Side-chain requirements of a minibinder for a bacterial CheW-like domain

The target is a bacterial CheW-like domain-containing protein, or possibly one domain of it: MKKEIRIRLKNRAIAMAQEPGQKKAASATIGVIAFTLAAETYAIESVFVREVYPLRDFTALPGVPPYIFGIINVRGQILPVVDLKKFFNLPEKGLGDLNRVIILYDDQMEFGILADVVHGTQDIEPEDILTVPPTVTGIGEEYLKGVTKERLIVLNAERLLCDKSIVVNEEAN

The starting design is a minibinder of 66 residues: QIYNEDRKIYFPAFKDGRLPFPKVPYDENWRDTLREKLKDYYSPETIEESLDIIQKAMDKYIKENQ

Predicted complex (target, then binder):
């Protein structure tokens, strides 16, 4: 808990130091976690990733939308797992032996996303993330930061963590 | 069962195309708390099935970490 919070705060401070219009330090980078969905490679900023967890001991839930894969138990925390292929209406393959859950979090929300393969971390330069039309990815612009020339599709994790189709931010008691 | 407020249950609740994720501490009242939060989203039968699913997952974790 404290270690994960410190890592998150450190990564967020680095991102804030990279604010637009201050490109005097040409070596500014952001850390991302790269993973496969269907046939494409995606990335999420590491500041929003708590951990990568193996896909095991998951349980389906009754009555949920198709993009809710089910729940997992991570050291005493029950977390929902979202299938982004269904959420984005992407082509699907069945589960493989390499499936992982990438646990996303911020101050308000925490849930997993189902990945076909996790490739690990890498650093990218923000200027390498190019805005593309939705027809290039099939994913709405609000869910993307952009795409690199190597065709790394960078998701907008802040949008996912507060999306009303995934999260209802109502004071439920 | 061994209760611990640091254990959290994020449970999807679906109504009218929306999913609130109620966050419920795993205390001695967690079933009643979550039941109340889910009552407008699911049938009573679905709620009890989901609570039992969560209970089994927590029991397994606690047993493995005794």
């Amino acid at each position: 808990m404290k270690k994960e919070i410190r890592i998150r705060l450190k990564n967020r401070a680095i991102a804030m130091a990279q604010e637009p219009g201050q490109k005097k330090a040409a070596s500014a980078t952001i850390g991302v976690i790269a993973f496969t969905l269907a046939a494409e490679t995606y990335a999420i900023e590491s500041v929003f990733v708590r951990e990568v967890y193996p896909l095991r001991d998951f349980t389906a839930l009754p009555g949920v939308p198709p993009y809710i894969f089910g729940i997992i138990n991570v050291r005493g925390q029950i977390l929902p797992v979202v299938d982004l292929k269904k959420f984005f209406n992407l082509p699907e393959k069945g589960l493989g032996d390499l499936n992982r859950v990438i646990i996303l979090y911020d101050d308000q929300m925490e849930f997993g996303i189902l990945a076909d393969v996790v490739h690990g971390t890498q650093d990218i330069e923000p200027e390498d993330i190019l805005t593309v039309p939705p027809t290039v990815t099939g994913i709405g612009e609000e869910y993307l930061k952009g795409v690199t020339k190597e065709r790394l599709i960078v998701l907008n994790a802040e949008r996912l963590l507060c999306d009303k189709s995934i999260v209802v931010n109502e004071e439920a008691n | 069962q061994i209760y611990n407020e640091d254990r959290k249950i994020y449970f999807p609740a679906f109504k009218d195309g929306r999913l609130p994720f109620p966050k419920v501490p795993y205390d001695e009242n967690w079933r009643d708390t979550l039941r109340e939060k889910l009552k407008d989203y699911y049938s009573p039968e679905t709620i009890e099935e989901s609570l039992d699913i969560i209970q089994k997952a927590m029991d397994k974790y606690i047993k493995e970490n005794q």

The site centres on a target strand that includes Gln77, Ile78, Leu79 and Pro80. The binder's first strand pairs with it, with Lys8 and Tyr10 forming backbone hydrogen bonds to target Ile78. The binder's second helix runs from target Thr59 and Pro62 to the loop at Arg75 and Gly76, while binder Phe21 rests on a nonpolar patch of target Pro80, Met109 and Phe111. All structures here are predictions, and each outcome is computed from the modelled interface rather than measured.

The first mutant changes Leu19 to Val in the binder's third strand, and is expected to make little difference. Leucine lies against target Ile68 and forms a backbone hydrogen bond with Val168. The shorter valine loses Ile68, but keeps that bond and adds another to target Lys164. Loss and gain may cancel, and the starting design is retained.

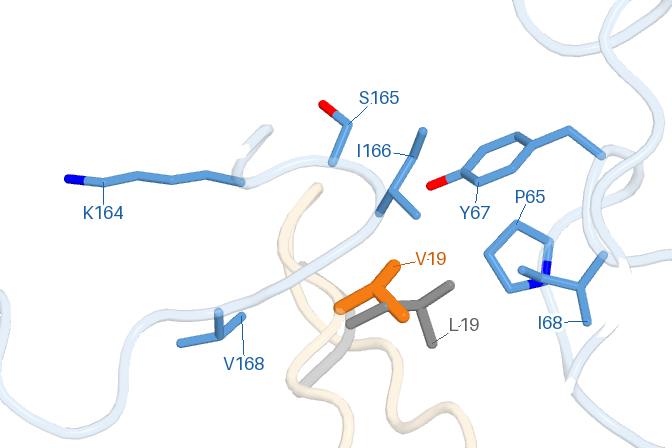
Binder Leu19 (gray) to Val (orange), with target residues including Ile68, Lys164 and Val168 in blue. The close-ups each come from a single predicted structure, whose polar contacts are dashed; the text follows the consensus of the predictions, so the two can differ.

Changing Ile9 to Tyr, in the binder's first strand, is expected to hurt. Isoleucine makes a hydrophobic contact with target Ile78 in the middle of the strand pairing, whereas the mutant cannot be placed reliably on the target. The large ring may fit poorly between the chains, and Ile9 stays.

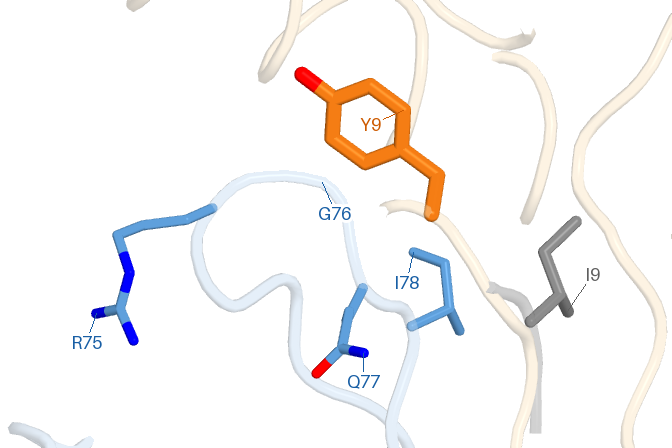
Ile9 to Tyr, overlaid on the earlier design's pose beside target Arg75, Gly76, Gln77 and Ile78.

At the same position, Ile9 to Thr is also expected to hurt, and again no dependable binding mode emerges. Threonine keeps the branching that suits a strand, but offers target Ile78 a smaller, more polar surface. Together with the tyrosine result, this suggests that both size and aliphatic character matter here.

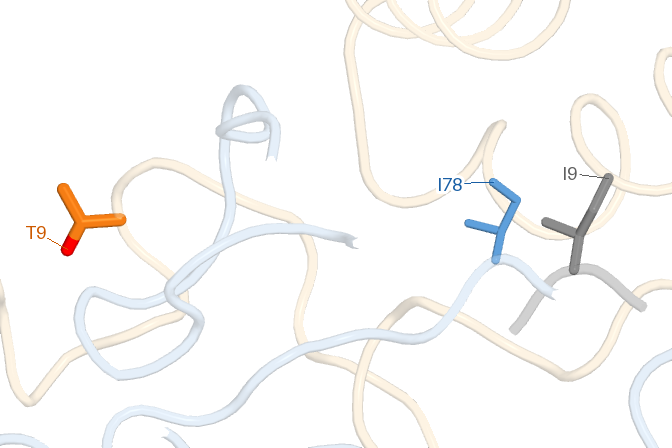
Ile9 to Thr, overlaid on the earlier design's pose beside target Ile78.

The mutation of Lys37 to Ser, in the binder's first helix, is expected to hurt. The lysine has no consistent contact with the target, yet the mutant's position becomes uncertain, so the contacts do not explain the result. Serine favors helices less than lysine does and might unsettle the binder's own fold.

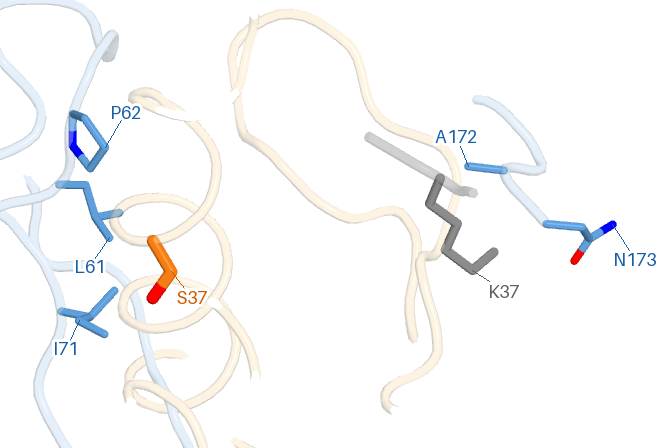
Lys37 to Ser on the earlier design's pose, with target Leu61, Pro62 and Ile71 among the residues drawn.

A double mutant, Ile9 to Met with Ala57 to Tyr, is expected to hurt as well. In the starting design, Ile9 touches target Ile78, and the backbone of Ala57 in the second helix hydrogen-bonds to target Asn73. The mutant yields no trustworthy complex. A flexible methionine in the strand or a bulky ring on the helix could be responsible, and the two effects cannot be separated.

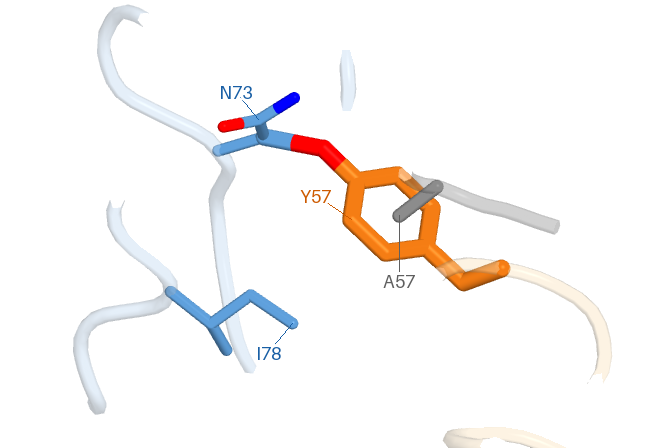
Ala57 to Tyr, shown with target Asn73 and Ile78.

Within the second helix, Met58 to Gly together with Lys60 to Leu is expected to hurt. Binder Met58 covers target Gly76 and Ile78, and Lys60 forms a salt bridge with target Asp57. The pair removes both a hydrophobic side chain and a complementary charge, and glycine may also loosen the helix. The mutant has no well-defined placement, and neither mutation can be blamed alone.

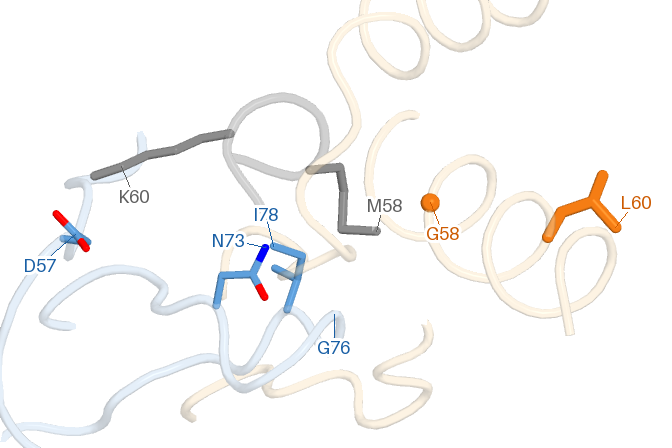
Met58 to Gly and Lys60 to Leu on the earlier design's pose, with target Asp57, Asn73, Gly76 and Ile78.

Binder Leu19 to Tyr is expected to be roughly neutral. The tyrosine only grazes target Tyr67, in place of leucine's contact with Ile68 and backbone bond to Val168. As with valine, losing Ile68 appears to cost little. The starting sequence remains the best design so far.

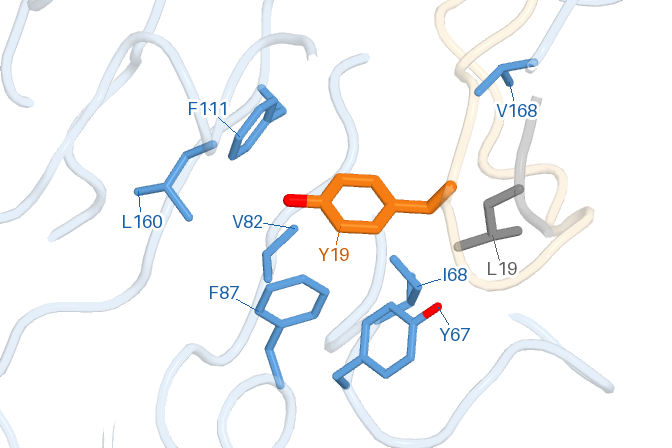
Leu19 to Tyr, with target residues including Tyr67, Ile68, Phe111 and Val168.

In the loop leading into the binder's first strand, Arg7 to Tyr is expected to help. Both residues lie against target Gly76, but in the mutant the neighbouring Lys8 gains a backbone hydrogen bond to that glycine, while binder Ala57 loses its bond to target Asn73. Glycine leaves its backbone exposed, and a flat ring may cover it better than a flexible arginine does. This mutant becomes the best design so far.

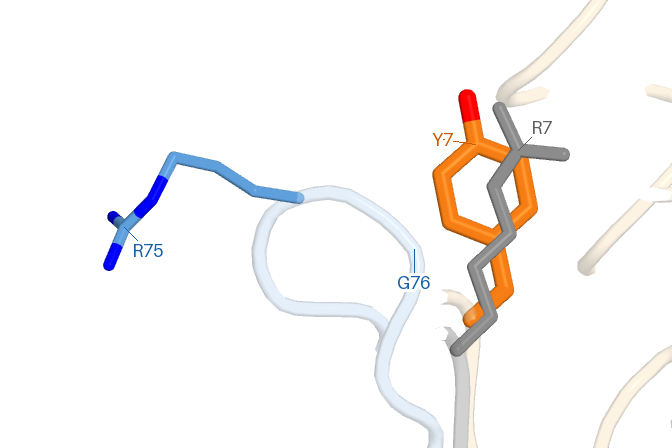
Arg7 to Tyr beside target Arg75 and Gly76.

On this new background, Tyr7 to His combined with Phe11 to Ile is expected to hurt badly. Before the change, Tyr7 covers target Gly76, and Phe11, just past the first strand, meets target Leu61. Afterwards the binder cannot be positioned with any certainty. Shrinking the side chains at both ends of the strand may remove its support, although the share of each is unknown.

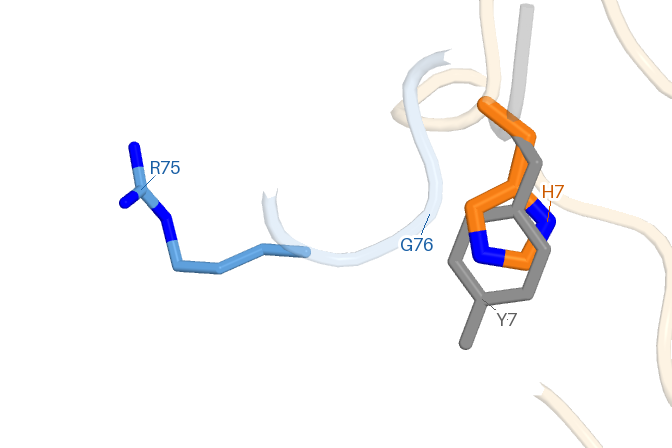
Tyr7 to His beside target Arg75 and Gly76.

Little change is expected from Lys8 to Gly in the binder's first strand. The backbone bonds to target Gly76 and Ile78 survive, packing against Gln77 gives way to a hydrogen bond from the glycine backbone, and binder Met58 gains contact with Gly76. Position 8 thus seems to work mainly through its main chain. The mutation is not carried forward.

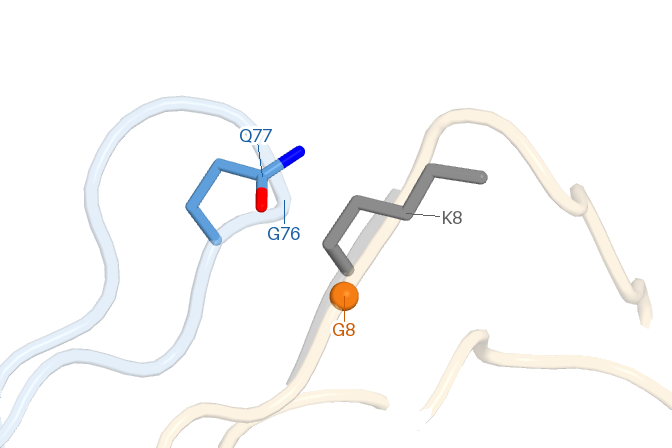
Lys8 to Gly, shown with target Gly76 and Gln77.

Two mutations in the second helix, Ser50 to Tyr and Tyr61 to Phe, are together expected to help. Serine scarcely reaches target Pro62, whereas Tyr50 lies against both Leu61 and Pro62 and hydrogen-bonds to the proline's backbone. Binder Phe61 keeps the old tyrosine's contacts with target Asn73, Arg75 and Gly76. Elsewhere, binder Tyr10 gains target Pro80 and Met109, and Phe21 gains Ile68, while binder Thr46 and Glu49 leave Pro62 and Lys8 loses its bond to Gly76. A ring with a hydroxyl plausibly suits a loop offering nonpolar side chains and a backbone carbonyl, but no mutant isolates Tyr50. Both mutations join Tyr7 in the best design so far.

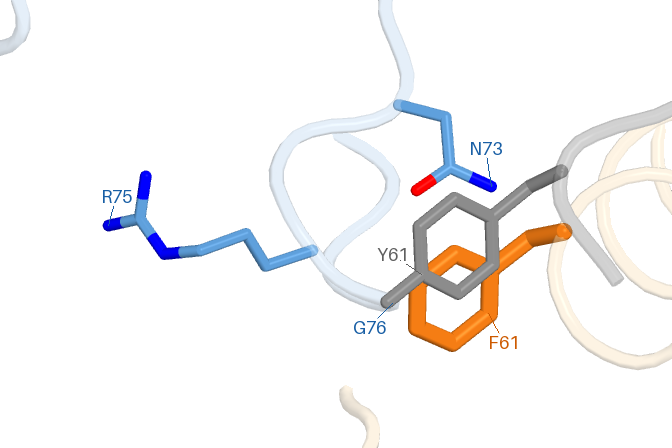
Tyr61 to Phe, shown with target Asn73, Arg75 and Gly76.

Shortening binder Glu5 to Asp is expected to leave binding much as it is. Neither residue at this loop position engages the target consistently, and the charge is conserved. Binder Phe21 loses a contact with target Val82 at no evident cost, and Glu5 is retained.

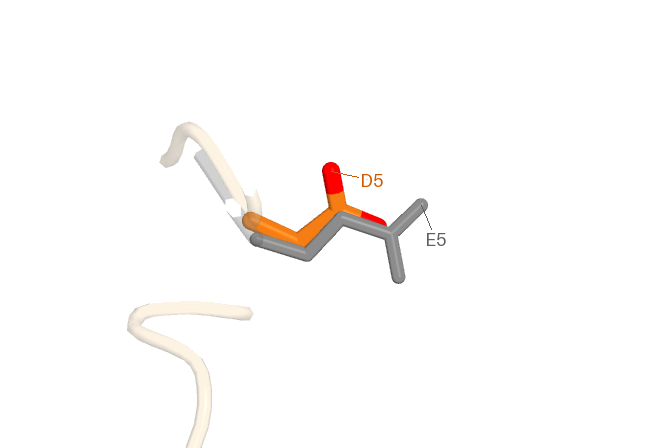
Glu5 to Asp, with no target residue near enough to draw.

The mutation of Phe21 to Tyr, in the loop after the binder's third strand, is expected to hurt. In the best design so far, phenylalanine sits among target Ile68, Pro80, Val82, Met109, Phe111 and Ile166. Tyrosine keeps only Pro80, Met109 and Phe111. Its hydroxyl is probably costly to bury among these nonpolar groups, which would stop the ring from seating fully. Phe21 stays.

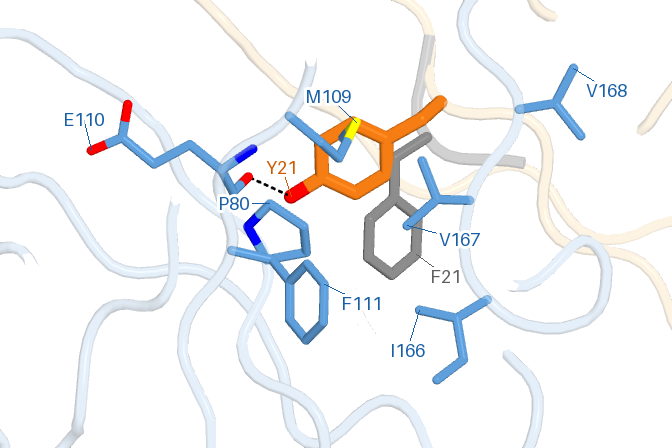
Phe21 to Tyr, with target residues including Pro80, Met109, Phe111 and Ile166.

Pairing Leu19 to Met with Lys37 to Gly is expected to hurt. At this stage leucine touches target Tyr67 and Ile68 and forms a backbone bond with Ser165, whereas methionine merely brushes Val167. Binder residue 37 has no lasting target contact in either form. Binder Tyr10 and Phe21 lose target Met109 and Ile68 respectively, Phe14 gains Val167, and Lys8 trades a hydrogen bond to Gln77 for one to Gly76. Earlier single mutants were tolerated at 19 but not at 37, which casts suspicion on the glycine in the helix without proving it responsible.

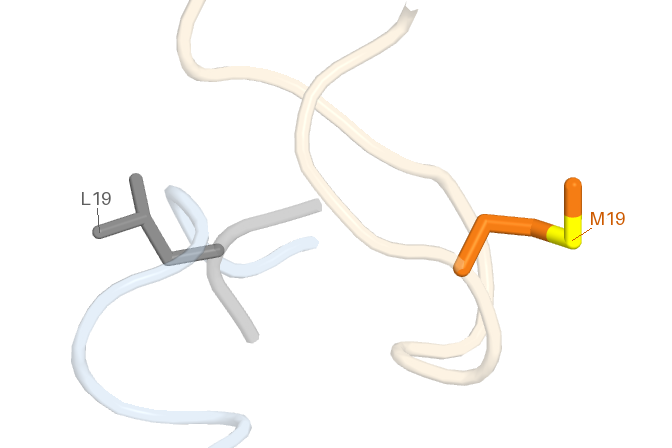
Leu19 to Met, with the old binder overlaid on the new pose and no target residue near enough to draw.

In the binder's third strand, Pro20 to Tyr is expected to help greatly. Neither the proline, in the best design so far, nor the tyrosine holds a persistent contact with the target, and binder Phe21 loses target Ile68, so the contacts do not account for the gain. Proline lacks a backbone amide hydrogen and fits poorly in strands, so its replacement may steady the binder's own sheet. The mutation is kept.

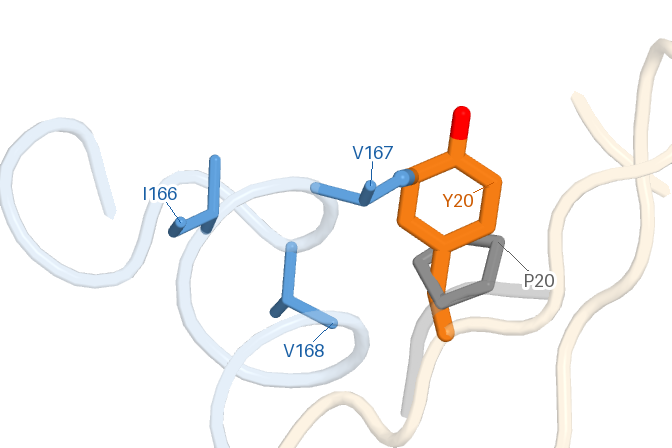
Pro20 to Tyr, shown with target Ile166, Val167 and Val168.

Tyr7 to Asn together with Ile53 to Trp is expected to hurt severely. Asparagine still touches target Gly76. In the second helix, isoleucine spans target Thr59 and Leu61, but tryptophan reaches only Thr59. Binder Asp6 and Lys8 also lose their backbone hydrogen bonds to target Gln77, and Lys8 no longer lies against it. Either the loss of the ring at 7 or the added bulk at 53 could disturb the start of the paired strand, and neither mutation is kept.

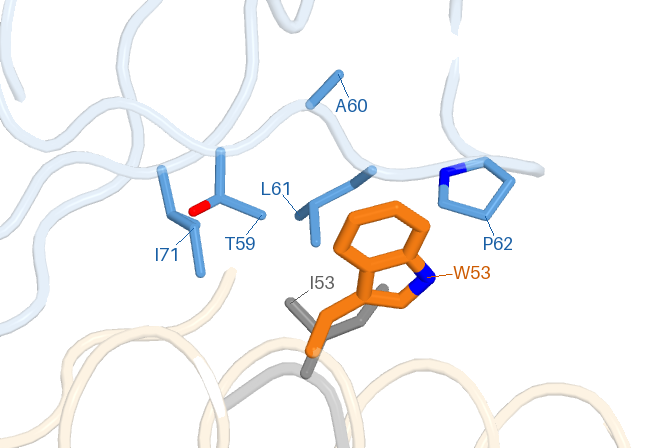
Ile53 to Trp, with target residues including Thr59, Leu61 and Pro62.

The best design overall carries Arg7 to Tyr, Pro20 to Tyr, Ser50 to Tyr and Tyr61 to Phe. Its interface is modelled with confidence, and it is predicted to bind far better than the starting design.

Its sequence is: QIYNEDYKIYFPAFKDGRLYFPKVPYDENWRDTLREKLKDYYSPETIEEYLDIIQKAMDKFIKENQ

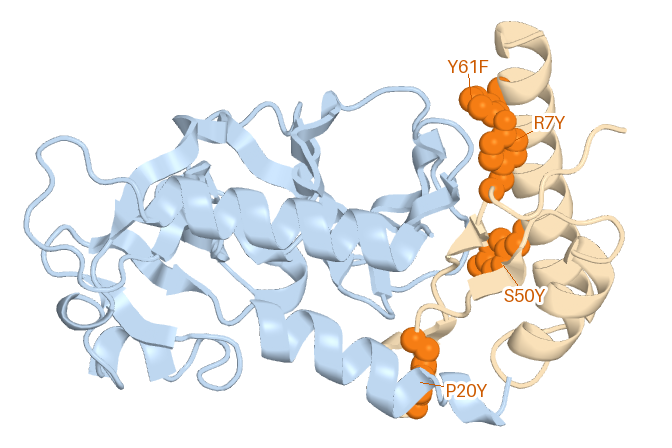
The final complex, with the target in pale blue, the binder in pale orange and the side chains that differ from the start as orange spheres.

The predictions favor a binder that pairs a strand with target Ile78 through the backbone of positions 8 and 10, and surrounds that pairing with hydrophobic side chains. Isoleucine is preferred at 9, while the side chain at 8 appears dispensable. Tyrosine suits position 7 over target Gly76, and phenylalanine suits position 21 on target Pro80, Met109 and Phe111. Tyr50 and Phe61 are favored as a pair. The best model also keeps binder Phe11, Pro12 and Ile53 around target Leu61, Met58 against Ile78, and Lys60 opposite Asp57. Without steady target contacts, position 20 strongly prefers tyrosine to proline, and position 37 prefers lysine to serine. Position 5 tolerates aspartate, and position 19 valine or tyrosine.

The predictions disfavor a bulky ring or a small polar residue at 9 and a hydroxyl on the ring at 21. Glycine in the helices, large aromatics at 53 or 57, and smaller side chains at 7 or 11 also look unfavorable, although that evidence comes only from double mutants.